The target is the putative ribosomal protein YlxQ from Bacillota.

Target sequence (residues written without a prefix): MTPNKILSLLGMAQKAGKISGGAFQVEQSVKSKKARLVIISEDMSERSAKQYKDMCSYHKVPLVKYGDMESLGHAIGKEYRAAVAVNDAGFAESLLKLINASDNGGSRING

Starting antibody Fv (heavy chain H: and light chain L:, each numbered sequentially): VH: QVQLVQSGAEVKKPGSSVKVSCKAFGGTFDRVGYSWVRQAPGQGLEWMGRINTVVGKTNYAQKFQGRVTLIADKSTNTAYMELSSLRSEDTAVYYCAGWSFINEVIAIGIWGQGTMVTVSS VL: DIQMTQSPSSLSASVGDRVTITCRASQGISNHLAWYQQKPEKAPKSLIYAASSLQSGVPSRFSGSGSGTDFTLTISSLQPEDFATYYCQQNYGRPSTFGGGTKVEIK

Structure prediction before any mutation:
Amino acid sequence: MTPNKILSLLGMAQKAGKISGGAFQVEQSVKSKKARLVIISEDMSERSAKQYKDMCSYHKVPLVKYGDMESLGHAIGKEYRAAVAVNDAGFAESLLKLINASDNGGSRING
Amino acid sequence: QVQLVQSGAEVKKPGSSVKVSCKAFGGTFDRVGYSWVRQAPGQGLEWMGRINTVVGKTNYAQKFQGRVTLIADKSTNTAYMELSSLRSEDTAVYYCAGWSFINEVIAIGIWGQGTMVTVSS
Amino acid sequence: DIQMTQSPSSLSASVGDRVTITCRASQGISNHLAWYQQKPEKAPKSLIYAASSLQSGVPSRFSGSGSGTDFTLTISSLQPEDFATYYCQQNYGRPSTFGGGTKVEIK
């Protein structure tokens, strides 16, 4: 029974209008320099994950893997979402800290 | 070319358990997990549950909650469905199917050949 | 659970006919609907995912349409090999559910 601070914070960022969800919206957010953090689901295909990694690396936006399509979707009021962009520096910093603290065995993205 | 090959037919007594295997062969197109669907003789398709093998999550139909267990072994590319406390009405063909996300929609791309399980009193 | 009501339960048609099968969800499921074909004593075959997207290798005479609660599978020109039972399935809610099936018989 781990409290889901990360998903709750993501939901608050969505309510504050600071989330772009879905591939097109995330791409637009990254390329227009609005995105401060991109979160992609763990169950995303390796091909799709590579595309996000390459895009975020090129535009110098931090990228992390967290959750799954179901949990990310539900956090922002959708059934399934593979990727979200966090468009606010404060929310992005808090989310990144929480994700890094909870992910002792997971992937890290340098950035 | 991806194939799902299931274990052979089984005859079981009421009260026992059955474990059906589903082994994946060939390449993948980003299979995320397996769904299990059964079909009683002369009846339609009945969804039993699915497993997301990347994150280890399962979802079961209420009817089977407590009796069904879905397992995946990534090292052998094999999924298992175990159904306990068997009854005669569990007599059916049991199918596994590989699912993935396509544009954030769950889609079944390939089906196993089916495994007949007969529960006889 | 999301109930899927499929109609008709059976139909008979001639080769060359346009065949339409409907599926109705008890609540909105967006485009999270799939169609399957099953021939006697065979495993189901995936025809359509995401309401309207054709699976690879499926003949173009098959098409799907709809969103929300009302969905249609259309076979534009029925062929002898299309004798089968067709099922819809929603993958929006938990649990996933199937329609009751439509048996298509060739006259």

All structures and binding outcomes here are computational predictions, and none has been measured.

The first mutant, H:D30->S / L:Y92->D / L:R94->Y, underperforms the starting design in silico, so the start remains the reference. L:R94 forms salt bridges with the target's E70 and E79 and a hydrogen bond to its H74; tyrosine keeps none of them. L:D92 puts a negative charge beside E79, and H:S30 loses the contact with S45. Removing a cation and adding an anion probably suits this acidic patch poorly.

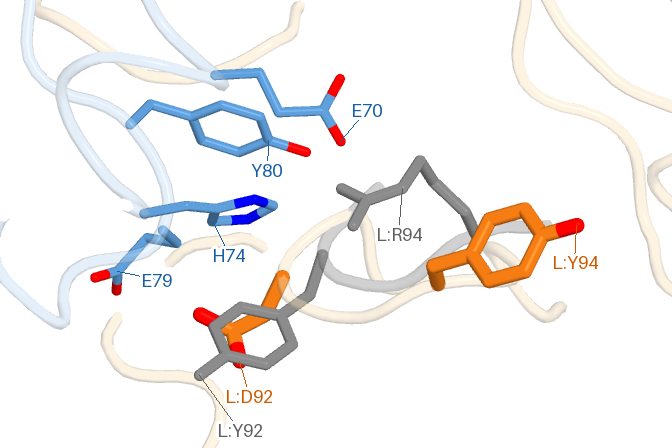
L:R94->Y and L:Y92->D near target E70, H74 and E79, with old side chains gray, new ones orange and target residues blue. Dashes in these pictures mark polar contacts in a single prediction; the text follows the consensus of the predictions, so the two can differ.

H:N52->L / H:V54->I / L:R94->K is computed to be strongly unfavorable. In the reference, H:N52 hydrogen-bonds to D43 and H:V54 rests against it. The mutant cannot be placed reliably, so its contacts are unknown, but leucine cannot supply that side-chain bond, and lysine offers fewer hydrogen-bond donors than arginine.

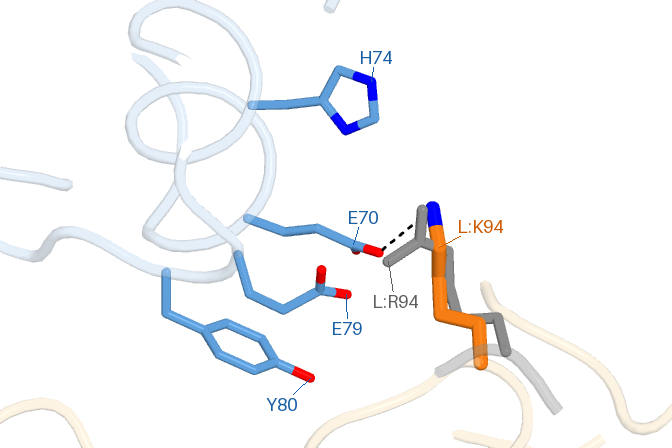
L:R94->K beside target E70, H74, E79 and Y80.

H:V55->T / L:N91->S / L:R94->S underperforms in silico. H:T55 still lies against D68, and L:S91 preserves the backbone hydrogen bond to Y80. L:S94, however, gives up the arginine's links to E70, H74 and E79, the likeliest source of the loss.

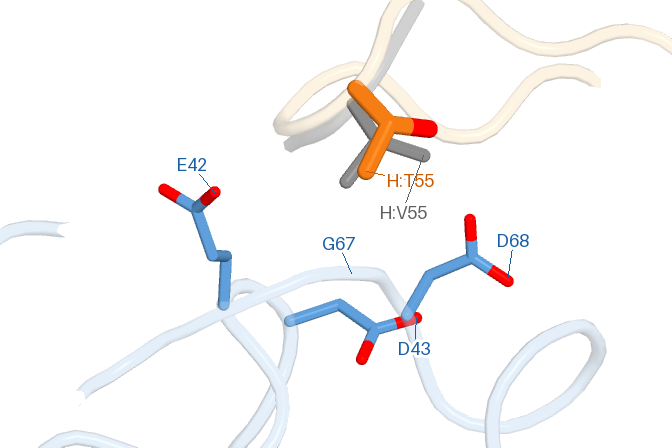
H:V55->T among target E42, D43, G67 and D68.

With H:D30->V / H:F101->R / H:I106->Y / L:R94->G, the computed result is very unfavorable, and no dependable binding geometry emerges. H:F101 normally sits against D43, M69 and Y80, with H:I106 also on Y80. Adding charge and bulk to this largely hydrophobic cluster may compound the removal of the L:R94 salt bridges.

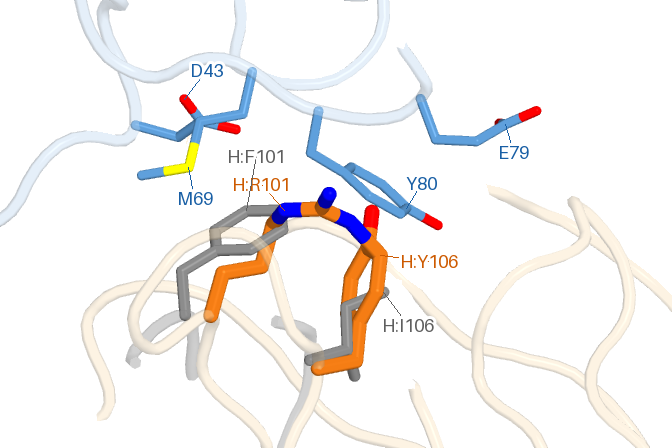
H:F101->R and H:I106->Y laid onto the reference pose, near target D43, M69 and Y80.

H:D30->E / H:E104->S / L:H32->F / L:Y92->E underperforms by a wide margin in silico and leaves the complex unresolved. The reference's H:E104 pairs with R81 and hydrogen-bonds to the A82 backbone, roles for which serine probably lacks the charge and reach. L:E92 could also repel E79.

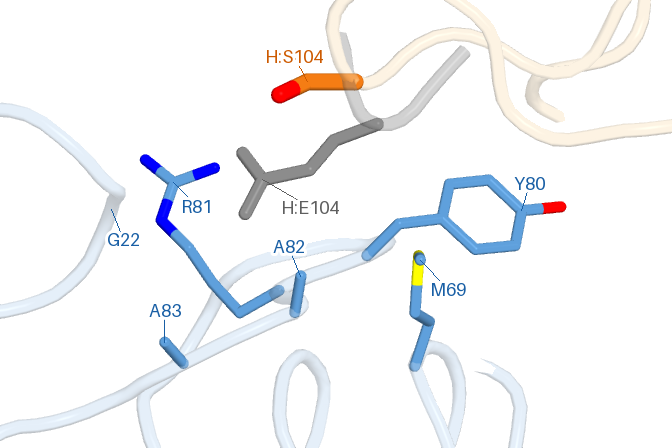
H:E104->S superimposed on the reference pose, with target G22, R81 and A82.

H:F29->D / L:N91->S / L:G93->S outperforms in silico and becomes the reference. Neither H:29 nor L:93 contacts the target consistently before or after, and L:S91 retains the backbone bond to Y80. L:R94 even loses its packing against E70, so the contacts do not explain the gain.

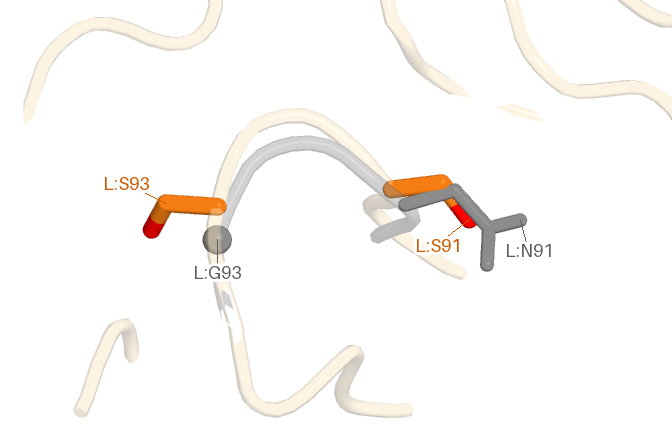
L:N91->S and L:G93->S, with no target residue near enough to draw.

H:N103->D / H:V105->H / L:H32->Y is computed to be unfavorable against the new reference. Neither heavy-chain position engages the target in either form. L:Y32 adds packing against E79 to that on Y80, while elsewhere H:F101 picks up D43 and H:R50 loses a hydrogen bond to Y80. That lost bond may outweigh the extra packing.

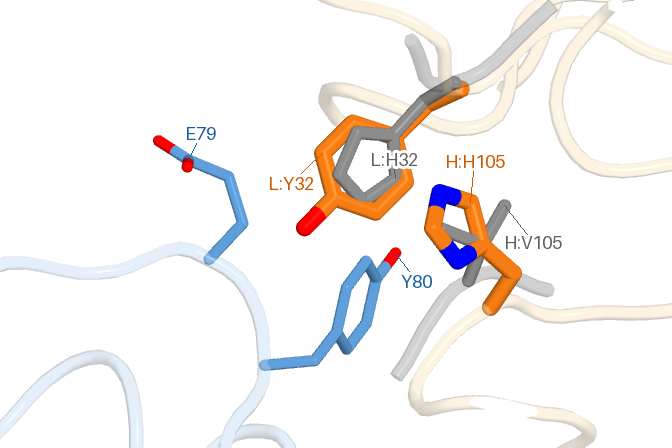
L:H32->Y and H:V105->H, shown with target E79 and Y80.

In silico, H:R50->K / H:N52->R / H:I106->L / L:Y92->W underperforms badly. It alters the hydrogen-bond partners of Y80 (H:R50) and D43 (H:N52), along with packing on Y80 (H:I106) and E79 (L:Y92). Without a trustworthy model of the complex, the damage cannot be assigned to any one change.

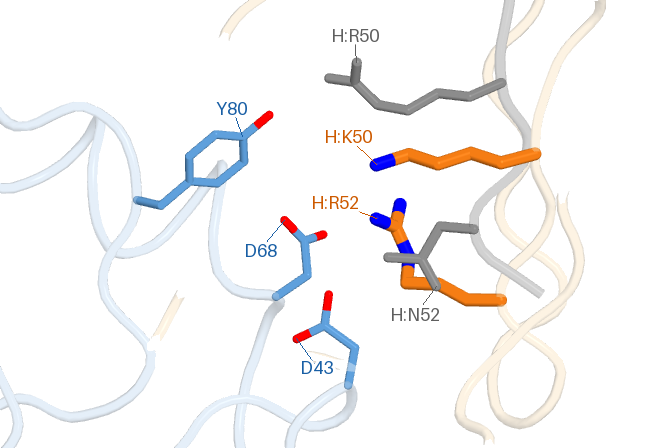
H:N52->R and H:R50->K near target D43, D68 and Y80.

H:F101->L / L:Y92->T / L:S93->E is computed to be favorable, and all three changes are carried forward. H:L101 holds on to M69 and Y80 and also reaches A82, suggesting that a branched aliphatic side chain fits here better than a flat ring. L:T92 trades packing on E79 for a backbone hydrogen bond to Y80, which L:E93 only grazes. Elsewhere, H:V32 meets S45, H:V55 moves from D68 to D43, H:N52 shifts its bond to the D43 backbone, and H:R50 releases Y80. The gain may be spread across these adjustments.

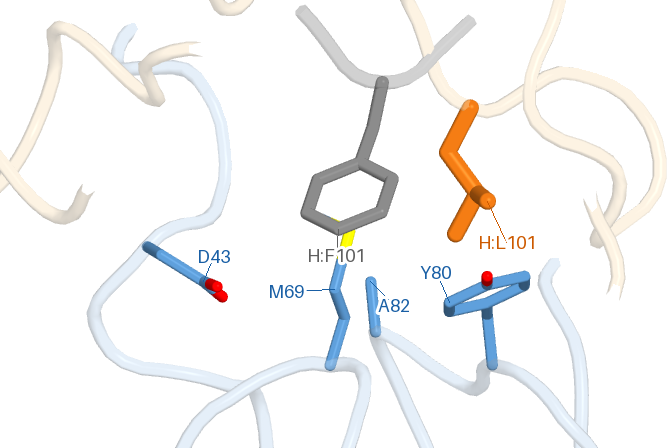
H:F101->L among target D43, M69, Y80 and A82.

H:D30->Q / H:N52->R / H:V54->S / L:R94->Y greatly underperforms this reference in silico. The replaced residues supply hydrogen bonds to S45 and the D43 backbone, packing on D43, and a salt bridge to E70. The new contacts cannot be modelled with confidence, though tyrosine clearly lacks the charge for that bridge.

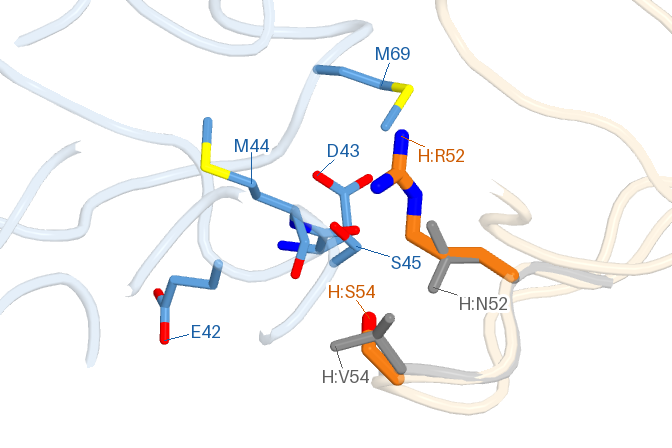
H:N52->R and H:V54->S overlaid on the reference pose, by target D43, M44 and S45.

The computed effect of H:T28->Q / H:W99->M / L:H32->R is strongly unfavorable, with no settled pose. In the reference, H:T28 brushes R47, H:W99 leans on M69, and L:H32 lies against E79 and Y80 while hydrogen-bonding to E79. Arginine might seem a natural partner for E79, but the shapes of the two lost rings may matter more than added charge.

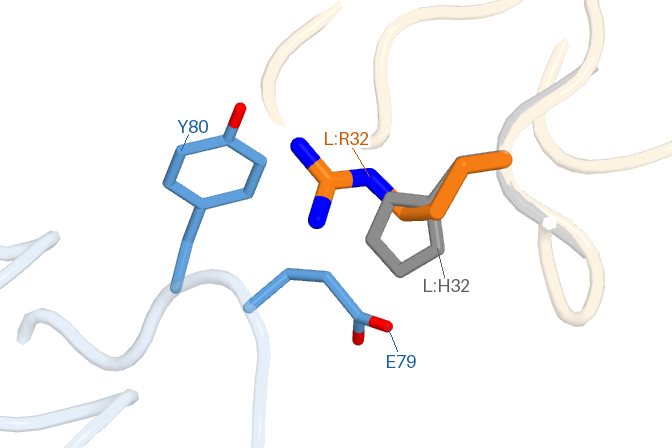
L:H32->R placed on the reference pose, beside target E79 and Y80.

H:D29->N / H:N52->R / L:T92->I underperforms severely in silico. The reference has H:D29 just touching R47, H:N52 bonded to the D43 backbone and the L:T92 backbone bonded to Y80. As with both earlier mutants carrying H:R52, no reliable complex is predicted, which suggests that arginine is too large here despite the acidic surroundings.

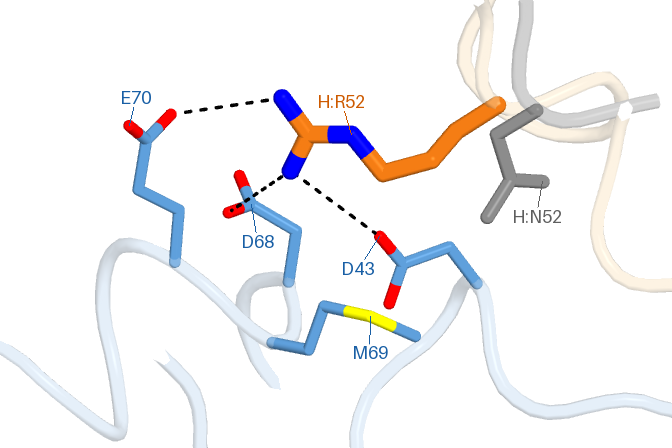
H:N52->R near target D43, D68, M69 and E70.

H:D29->S / H:L101->F / L:S91->N, which restores two starting residues, is computed to be unfavorable. H:F101 contacts M69 and Y80 but misses A82, H:S29 loses the faint touch on R47, and L:N91 keeps the backbone bond to Y80. H:W99 also leaves M69 and H:V32 leaves S45, although H:E104 regains its salt bridge to R81. The pattern fits a preference for leucine at H:101 without isolating it.

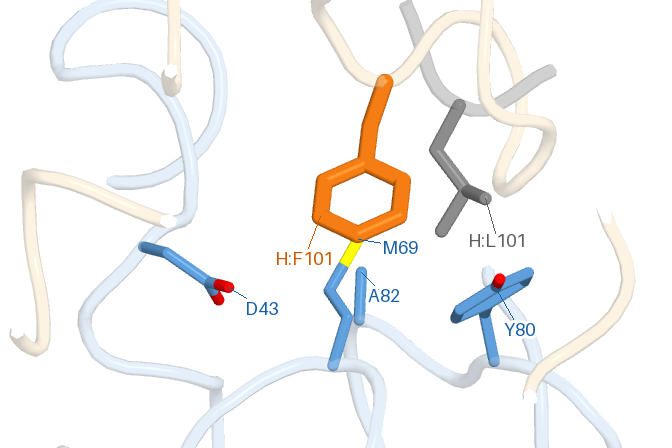
H:L101->F with target D43, M69, Y80 and A82.

H:D30->G / H:L101->V / H:E104->M / L:H32->N comes out as highly unfavorable in the computation, and its placement is uncertain. The reference's H:E104 sits against G22 and R81 and accepts a hydrogen bond from the A23 backbone, which methionine is unlikely to reproduce. The smaller H:V101 and L:N32 may cover Y80 less well, and glycine removes the H:D30 side chain beside S45.

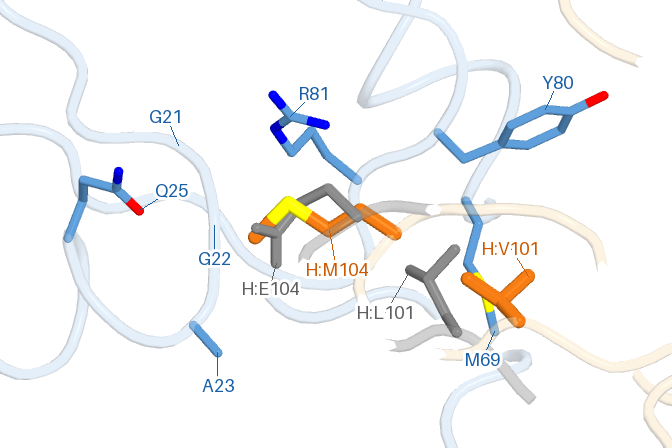
H:E104->M and H:L101->V near target G22, A23, M69, Y80 and R81.

H:N52->S / H:V54->N / H:V55->I / L:P95->L outperforms in silico and takes over as the reference. H:S52 gives up the bond to the D43 backbone and only skims that residue, but H:N54 now hydrogen-bonds to the M44 backbone, and H:I55 covers E42 as well as D43. The loop appears to have moved its polar anchor and broadened its packing. Neither residue at L:95 makes a lasting contact. Elsewhere, H:R50 gains a salt bridge to E70 and H:V32 moves from S45 to M69, while H:K57 exchanges its D68 salt bridge for packing and L:H32 loses its bond to E79.

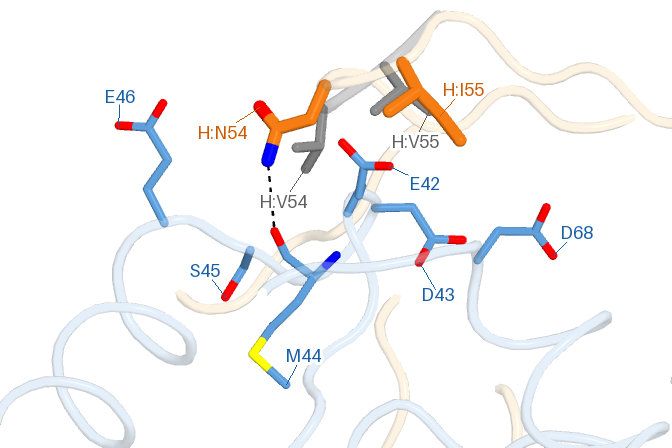
H:V54->N and H:V55->I along target E42, D43, M44 and S45.

H:R31->N / H:N59->F / H:L101->M / H:I106->V is computed to be far less favorable than that reference. H:F59 rests on E70 where asparagine hydrogen-bonds to it, while the other three positions keep their partners. The H:R50 bridge to E70 disappears, as does packing of H:W99 on M69 and L:H32 on E79. A nonpolar ring plausibly disturbs the polar network around E70, and new links from H:D29 to R47 and H:K57 to D68 do not appear to compensate.

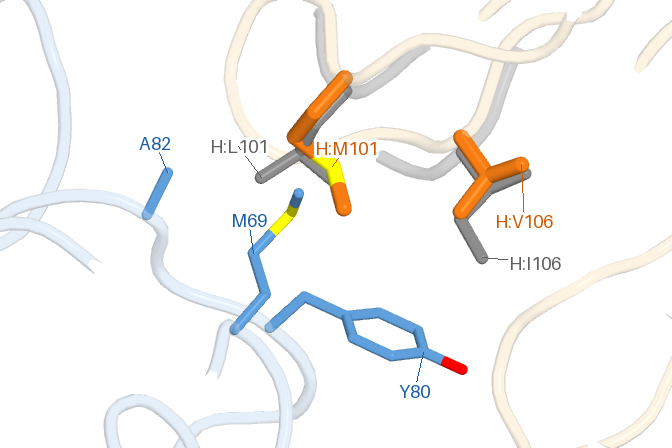
H:L101->M and H:I106->V beside target M69, Y80 and A82.

H:R50->K / H:I106->Y / L:S91->L underperforms heavily in silico. H:K50 does not keep the salt bridge to E70, and H:N59 loses its bond there too. H:Y106 makes only glancing contact with Y80, and L:L91 no longer bonds to it. Because that bond comes from the binder's backbone, the bulkier side chains probably alter how Y80 sits against the loops.

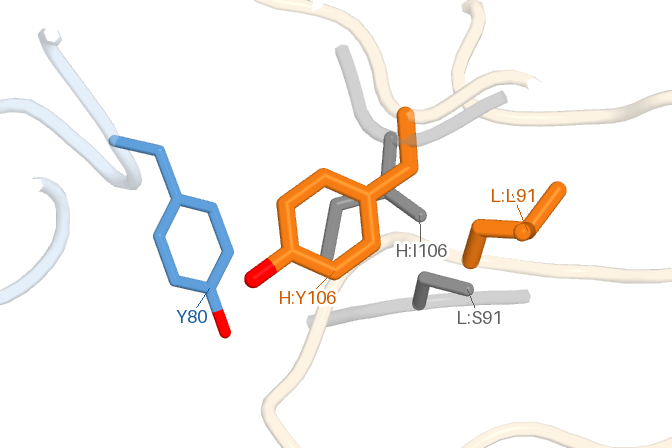
L:S91->L and H:I106->Y around target Y80.

The best design overall carries H:F29->D / H:N52->S / H:V54->N / H:V55->I / H:F101->L / L:N91->S / L:Y92->T / L:G93->E / L:P95->L. It far outperforms the start in silico, and its interface is predicted with confidence.

Final sequence: VH: QVQLVQSGAEVKKPGSSVKVSCKAFGGTDDRVGYSWVRQAPGQGLEWMGRISTNIGKTNYAQKFQGRVTLIADKSTNTAYMELSSLRSEDTAVYYCAGWSLINEVIAIGIWGQGTMVTVSS VL: DIQMTQSPSSLSASVGDRVTITCRASQGISNHLAWYQQKPEKAPKSLIYAASSLQSGVPSRFSGSGSGTDFTLTISSLQPEDFATYYCQQSTERLSTFGGGTKVEIK

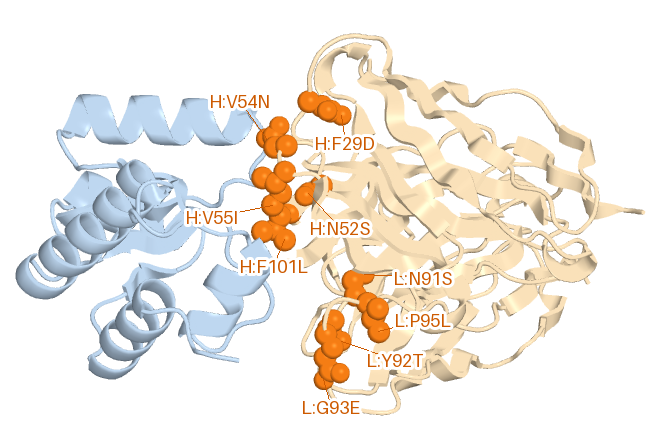
The whole final complex, with the target pale blue, the binder pale orange and side chains that differ from the start as orange spheres.

Every mutant combines several changes, so preferences at single positions are inferences. The predictions favor a close hydrophobic fit around the target's M69 and Y80: leucine at H:101 touches both, H:V32 and H:W99 meet M69, and H:I106 and L:H32 meet Y80. A small polar residue at L:91 suits the backbone bond to Y80, while L:T92 and the L:E93 backbone engage E79. For E70, they favor cations and hydrogen-bond donors, namely L:R94, H:R50, H:K57 and H:N59. Along E42 to M44, they favor a small polar residue at H:52, asparagine at H:54 and isoleucine at H:55. Glutamate at H:104 serves R81 and the nearby target backbone.

The predictions disfavor mutants that replace L:R94 or H:R50, even with lysine, or that give up H:E104, H:I106 or L:H32. They also argue against bulky residues at H:52 or L:91, a nonpolar ring at H:59, and an acidic side chain at L:92 next to E79.